A helical tryptophan, flanked in sequence by a glutamate and an arginine, marks the site where an antibody Fv is modelled against a DUF3908 family protein from Priestia megaterium. All structures and binding effects described here come from computation, not measurement.

Target sequence: MAYTFGEFKEEVKNRNFFGRQKYVSIVEDIQKLYDESTIKFFYPKNLTNDKEKELYIFFQDGYLLIQVDGQPQNKYQHYYCKPVSKTLVTSEYGVEELKVEFNNSQTLIFNDLADSNSEWRAEYTDYIKELYKII

Starting Fv: VH: EVQLVESGAEVVKPGASVKMSCKASGYTSTLEFMHWIKQTPGQGLEWIGAIGFFRGTASYTQKFKVKATLTSDKSSSTAYMQLSSLTSEDSAVYFCARPALDNHGGLDYWGQGTSVTVSS VL: DIVMTQSPASLTVSLGQRATISCRASKSLYSNDNNYLHWYQQRPGQPPKLLIYLASKLASGVPARFNGSGSGTDFTLNIHPVEEEDAATYYCQHTLQIPTTFGSGTKLEIK

Here is the predicted structure of the unmutated complex.
Amino acid sequence: MAYTFGEFKEEVKNRNFFGRQKYVSIVEDIQKLYDESTIKFFYPKNLTNDKEKELYIFFQDGYLLIQVDGQPQNKYQHYYCKPVSKTLVTSEYGVEELKVEFNNSQTLIFNDLADSNSEWRAEYTDYIKELYKII
Amino acid sequence: EVQLVESGAEVVKPGASVKMSCKASGYTSTLEFMHWIKQTPGQGLEWIGAIGFFRGTASYTQKFKVKATLTSDKSSSTAYMQLSSLTSEDSAVYFCARPALDNHGGLDYWGQGTSVTVSS
Amino acid sequence: DIVMTQSPASLTVSLGQRATISCRASKSLYSNDNNYLHWYQQRPGQPPKLLIYLASKLASGVPARFNGSGSGTDFTLNIHPVEEEDAATYYCQHTLQIPTTFGSGTKLEIK
Repeated sequence: MAYTFGEFKEEVKNRNFFGRQKYVSIVEDIQKLYDESTIKFFYPKNLTNDKEKELYIFFQDGYLLIQVDGQPQNKYQHYYCKPVSKTLVTSEYGVEELKVEFNNSQTLIFNDLADSNSEWRAEYTDYIKELYKII
Repeated sequence: EVQLVESGAEVVKPGASVKMSCKASGYTSTLEFMHWIKQTPGQGLEWIGAIGFFRGTASYTQKFKVKATLTSDKSSSTAYMQLSSLTSEDSAVYFCARPALDNHGGLDYWGQGTSVTVSS
Repeated sequence: DIVMTQSPASLTVSLGQRATISCRASKSLYSNDNNYLHWYQQRPGQPPKLLIYLASKLASGVPARFNGSGSGTDFTLNIHPVEEEDAATYYCQHTLQIPTTFGSGTKLEIK
């Protein structure tokens, strides 16, 4: 199982957490701007690969996308939307990909390998399965 | 600057066990996995498995599931491999290695290797 | 398990010429715009060194005379121009899935 938001918050406090400094300010902003009890799910893309980091936080009314890069600014976008369809692709290794289409024409794709790496793939497979259940 | 330092060479008897270590220094993270690779003289590289520092999750090539036990200690950034019931076929150099987080599993950092010699 | 087949097992190349090493996977390594295939150089008495990751990207500090290409199941490492320091054994590796596996290696000798 990959990180819950609570686990991510605790790991960010650890001096050994990779890239710690850029995530400290993000966790603090989330705590200031949101009631943590309303968070339904946390899905971090690309923490373990070289793609731009994208943190997804799901709420009852839609989702928050936080774009984390090496720039001086972080971008927070809250989308107010409802799912209209969700599609799983599975294999002998479990759940590989989830595609969610929303009523605001946004499409999100979550993929176990692409959003992580070969080491974390199994954790992300479980993460995608849990996300499918709650979205 | 990441450096991986392995424990010293081992000369052991058949049937014994050996436990070797790999300590990461410089930049460390709980997101990392440490990989273990076997190299016998004149032979290629065999991936043994990998061990995570966050949850201690281990994965193995089937051939090594009984032979090897991988553990980690995140507080010291040290990974361990124990080889059991040693035979002459276990005589090899054992490398620890890990990727940089940004290269999708390509093993950028390698230890110097631990030589294990199983002899009567 | 994915089988990685390298060829040739060894080759001898004159200084300044081109060395070409092939790696074939038993299953496509292409997923989500990436080929999960890496190349390593190992000089005698040293650990392997990462040269190329994701089929074609140079690892940090690797000279541009090393070039990786290919997609899916067929991959090539080219070294041009070959220099004396390139005498080594070269390995391919996939990281598409667990277990990851290496090719059997290609020994390059410089004449």

Binder residues carry H: for the heavy chain or L: for the light chain, and target residues have no prefix. Numbering is sequential along each chain and follows no antibody scheme.

In the starting design, which is the first lead, H:L31, H:F33 and H:F54 gather around W120. Its neighbor E119 hydrogen-bonds to H:H35, and R121 to the backbone of L:L96. CDR-H3 reaches the loop containing N49 and D50, while the light chain meets Y93, L113 and A114.

Computed against the current lead, H:R55F is negative for binding. The CDR-H2 arginine forms a salt bridge with E7 and a hydrogen bond to the M1 backbone. A phenyl ring can supply neither, which probably explains the loss, although its own placement is uncertain.

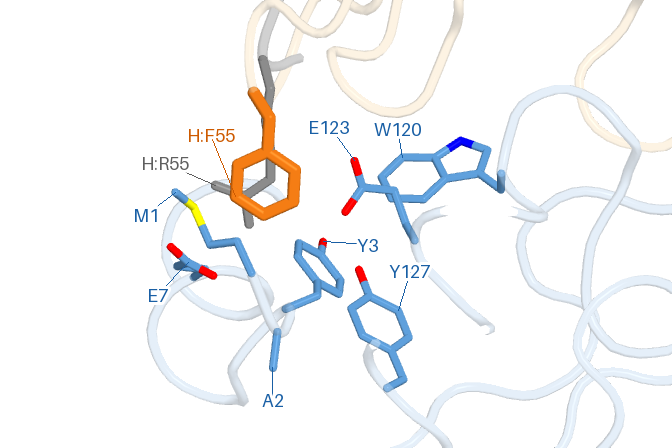
H:R55F is shown near M1, E7 and W120, with the old side chain gray, the new one orange and target residues blue. In every panel, a dashed line is a polar contact in that particular model; only those that persist from model to model count as bonds in the text.

For mutant H:L101Y, predicted affinity is about flat. Tyrosine rests against F18 as the CDR-H3 leucine does. A backbone hydrogen bond with N49 disappears while H:T57 gains a bond to E123, possibly an even trade. The leucine stays.

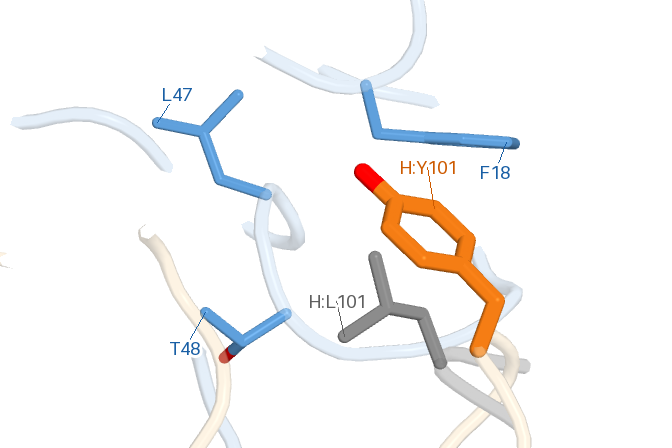
H:L101Y is shown with F18, L47 and T48.

Against this target, L:Q97F is modelled as favorable and becomes the current lead. The CDR-L3 glutamine touches and hydrogen-bonds to Y93, whereas phenylalanine lies against both Y93 and R121. A flat ring plausibly suits these aromatic and guanidinium surfaces. Heavy-chain contacts also shift: H:T30 engages N16, H:D102 comes close to the like charge of D50, H:L31 leaves Y3, and H:R55 loses its bond to M1.

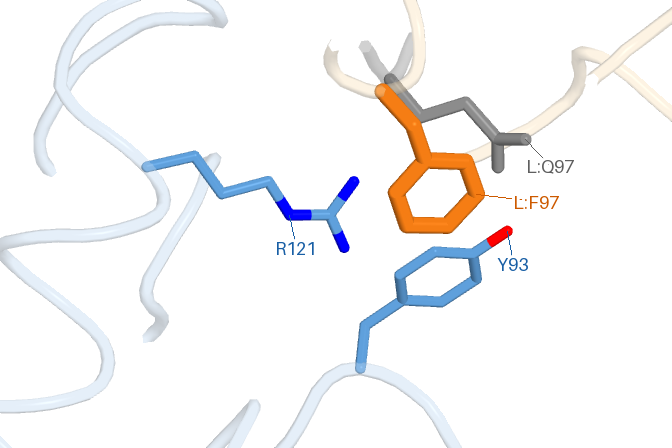
L:Q97F is shown with Y93 and R121.

As far as predicted binding goes, H:D102T+H:N103E is beneficial, and both CDR-H3 changes are carried forward. Threonine keeps the contact with D50 without the aspartate's negative charge. Glutamate exchanges the asparagine's contacts with N117 and E119 for a salt bridge to K51. Better charge matching may outweigh the packing lost between H:L31 and T48 and between H:L101 and F18, but neither change can be credited alone.

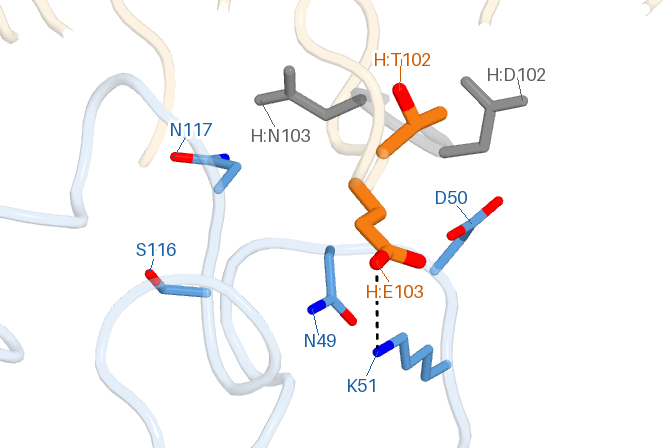
H:D102T+H:N103E is shown near D50, K51 and N117, with the old binder laid onto the new pose.

Relative to the current lead, H:Y27F computes as roughly flat for binding and is not kept. The CDR-H1 tyrosine leans on F18, while phenylalanine finds no consistent partner on the target. This suggests that the contact contributes little.

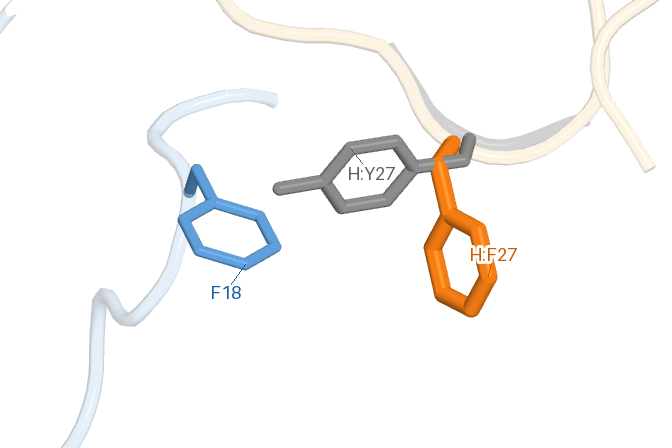
H:Y27F is shown with F18.

Predicted affinity goes down for mutant L:L96A. The CDR-L3 leucine hydrogen-bonds to R121 through its backbone, but alanine only grazes that residue, and L:F97 loses its R121 contact too. The leucine side chain may therefore help hold the loop in position.

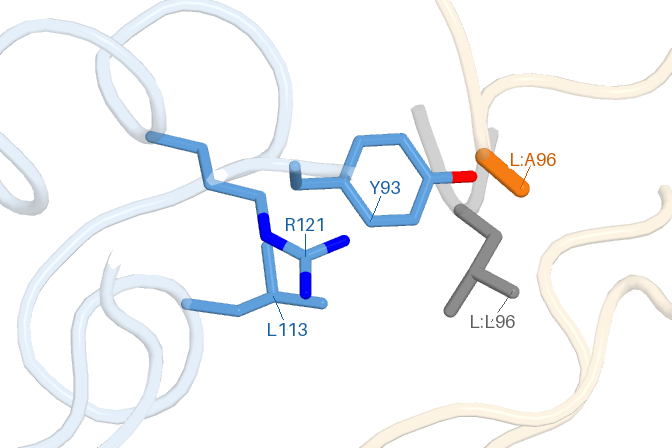
L:L96A is shown with Y93, L113 and R121.

H:R55F+H:L101N is predicted to be unfavorable for engaging the target. Phenylalanine here settles against Y3, W120 and E123, giving up the arginine's salt bridge to E7 and its hydrogen bond to the A2 backbone. At H:101, leucine and asparagine alike only skim T48, N49, D50 and N117. Given the earlier result for H:R55F alone, the missing arginine is the likelier cause.

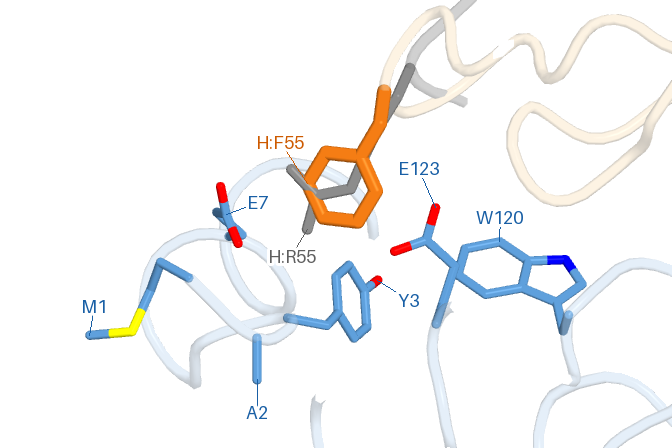
H:R55F is shown with A2, Y3, E7, W120 and E123.

Where binding the target is concerned, L:F97Y is expected to be neutral. Tyrosine preserves the packing with Y93 and R121 and adds a hydrogen bond to E96. That bond may only repay the cost of stripping water from the polar groups. Phenylalanine stays.

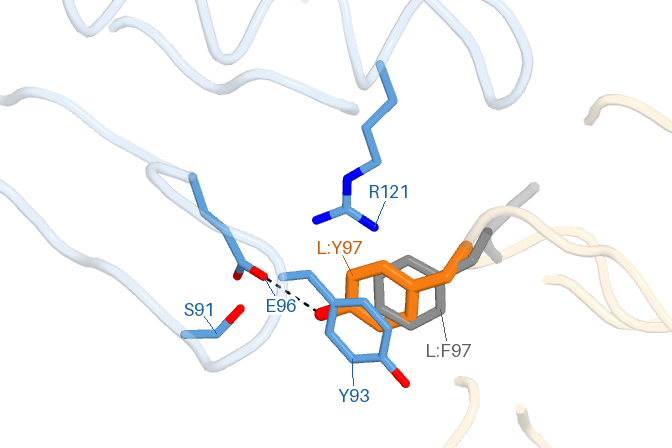
L:F97Y is shown with Y93, E96 and R121.

Computing L:F97W against the current lead gives an essentially flat outcome for binding. The larger indole meets the same two residues, Y93 and R121, so a single ring appears sufficient. The lead is unchanged.

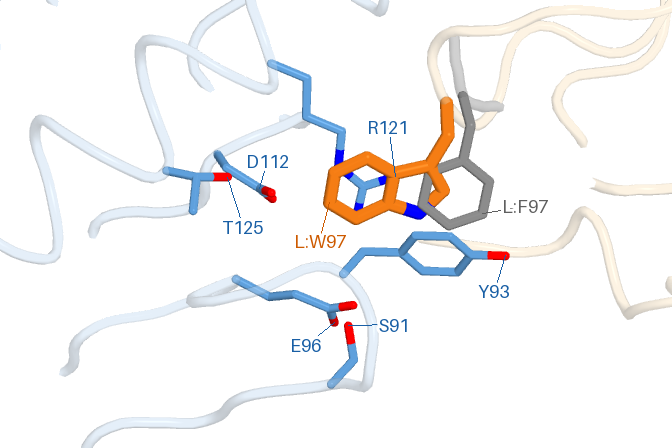
L:F97W is shown with Y93, D112 and R121.

For mutant H:F33M+H:F54H, modelled affinity is down. Methionine in CDR-H1 still touches E119 and W120, and histidine in CDR-H2 keeps Y3 and W120 while swapping E11 for A2. Gains elsewhere (H:L31 with Y3, H:R55 with M1, H:T102 with N117) do not compensate. A flexible chain and a more polar ring may enclose W120 less well than two phenyl rings, though their effects cannot be separated.

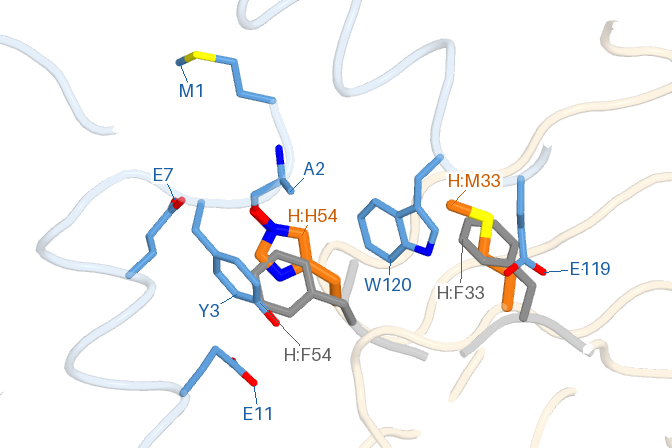
H:F33M+H:F54H is shown with Y3, E11, E119 and W120.

Against the target, H:F33L is computed to be unfavorable. Leucine retains E119 but no longer reaches W120, and H:F54 also slips off the tryptophan. H:L31 gains Y3 and H:T102 gains N117, to no net benefit. The H:F33 ring seems to support the whole arrangement around W120.

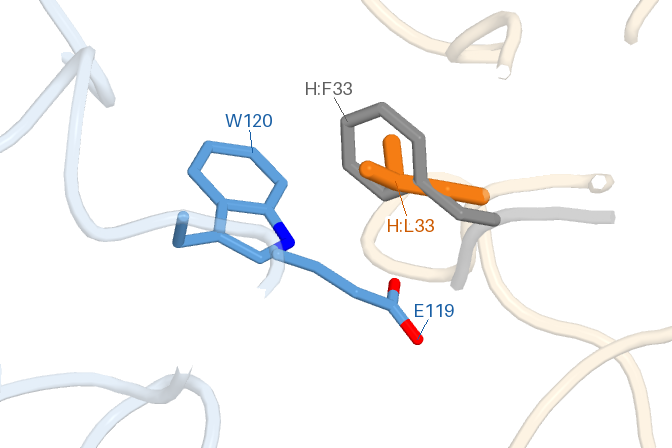
H:F33L is shown with E119 and W120.

As far as binding the target goes, H:R55L is predicted to be detrimental. Leucine touches W120 but forfeits the bonds to E7 and the A2 backbone. As with phenylalanine, nonpolar contact apparently cannot replace the arginine's charged and polar interactions.

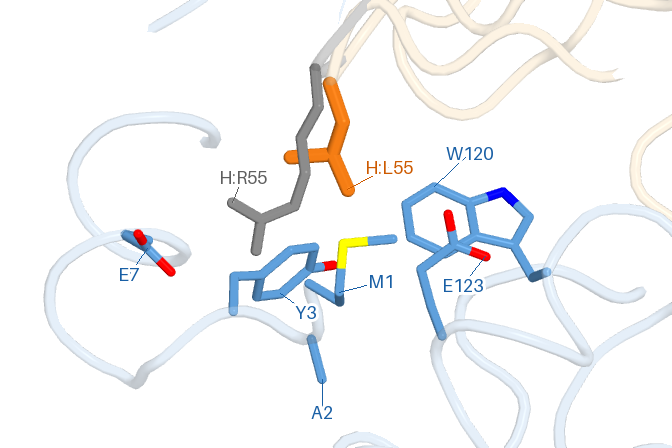
H:R55L is shown with A2, E7 and W120.

Compared with the current lead, L:L96W has a negative computed effect on binding. Tryptophan keeps the backbone bond to R121 and adds packing with L113, while L:I98 gains contact with E119. These contacts do not explain the loss, and strain from the bulkier ring is only a possibility.

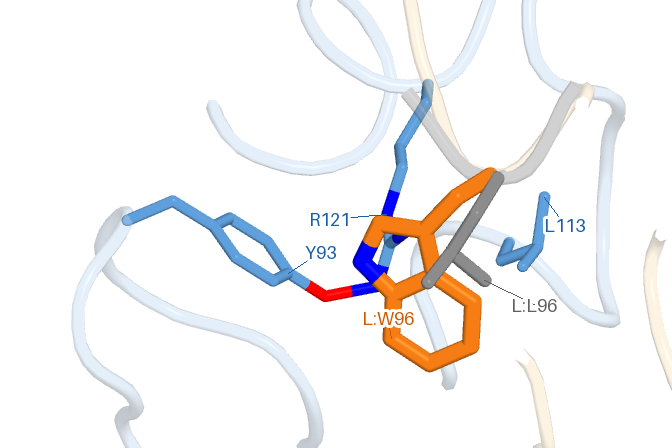
L:L96W is shown with Y93, L113 and R121.

Mutant H:T30Q leaves predicted affinity about level and is not adopted. The CDR-H1 threonine hydrogen-bonds to E11, whereas the longer glutamine lies against N16. The two arrangements appear to be of similar value.

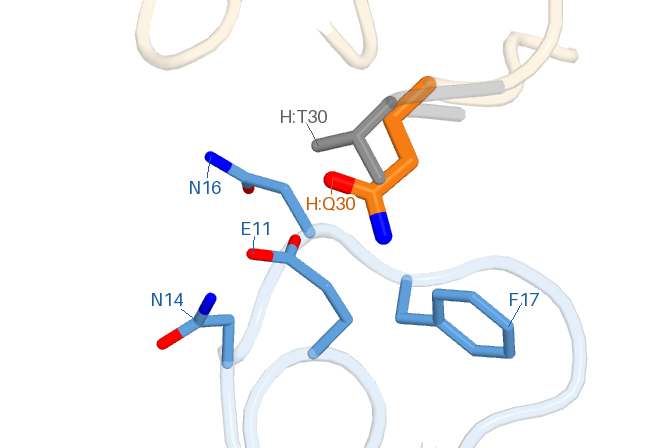
H:T30Q is shown with E11 and N16.

L:T95D is modelled as unfavorable for binding this target. The CDR-L3 threonine hardly reaches S118, while aspartate contacts it and adds a backbone hydrogen bond. However, H:T102 comes away from D50 and H:E103 loses its salt bridge to K51. The local gain seems to cost more in CDR-H3 than it returns.

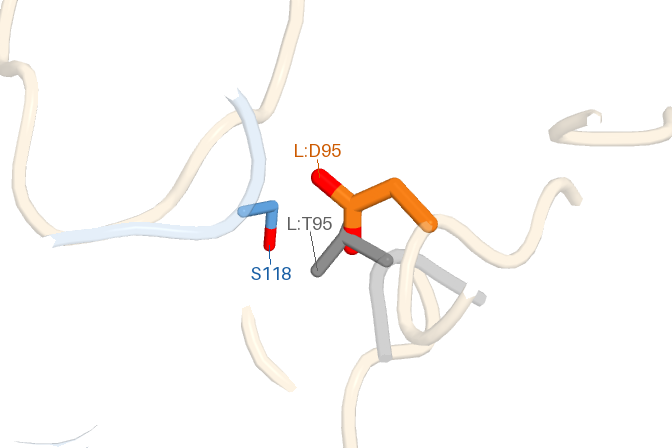
L:T95D is shown with S118.

In terms of predicted binding, L:I98L is beneficial and becomes the current lead. The CDR-L3 isoleucine only brushes S118 and E119, whereas leucine sits against E119. Moving the branch one carbon outward probably improves the fit, even though L:F97 loses contact with R121.

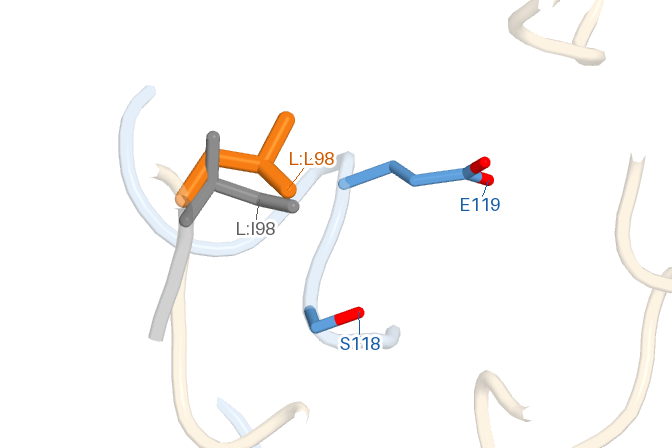
L:I98L is shown with S118 and E119.

The best design overall is H:D102T+H:N103E+L:Q97F+L:I98L. It is predicted to bind far better than the starting Fv, with moderate confidence in the modelled interface.

Final Fv: VH: EVQLVESGAEVVKPGASVKMSCKASGYTSTLEFMHWIKQTPGQGLEWIGAIGFFRGTASYTQKFKVKATLTSDKSSSTAYMQLSSLTSEDSAVYFCARPALTEHGGLDYWGQGTSVTVSS VL: DIVMTQSPASLTVSLGQRATISCRASKSLYSNDNNYLHWYQQRPGQPPKLLIYLASKLASGVPARFNGSGSGTDFTLNIHPVEEEDAATYYCQHTLFLPTTFGSGTKLEIK

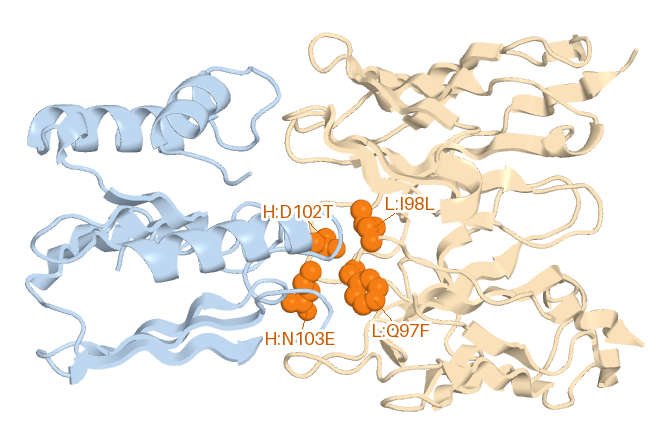
The final complex is shown with the target pale blue, the binder pale orange and the side chains that differ from the start as orange spheres.

The predictions favor a binder that surrounds W120 with hydrophobic side chains, namely H:L31 and the rings of H:F33 and H:F54. The case for keeping a ring is clearest at H:33, which is changed on its own. Next door, E119 takes a hydrogen bond from H:H35 and packing from H:F33, H:P99 and L:98, where leucine is preferred to isoleucine. Y93 is best met by an aromatic residue at L:97, with phenylalanine, tyrosine and tryptophan about equal. Leucine suits L:96, whose backbone bonds to R121.

Around this core, the predictions favor matched charges: arginine at H:55 facing E7, and a neutral H:T102 beside D50 together with H:E103 facing K51, although that glutamate also lies near D50 in the final model. H:27, H:30 and H:101 tolerate the single changes tried without improving. The changes to avoid are hydrophobic replacements for H:R55, loss of the phenyl rings around W120, a much smaller or larger residue at L:96, and aspartate at L:95. Several of these add contacts yet lower predicted binding, so each new contact has to be weighed against its effect on the rest of the interface.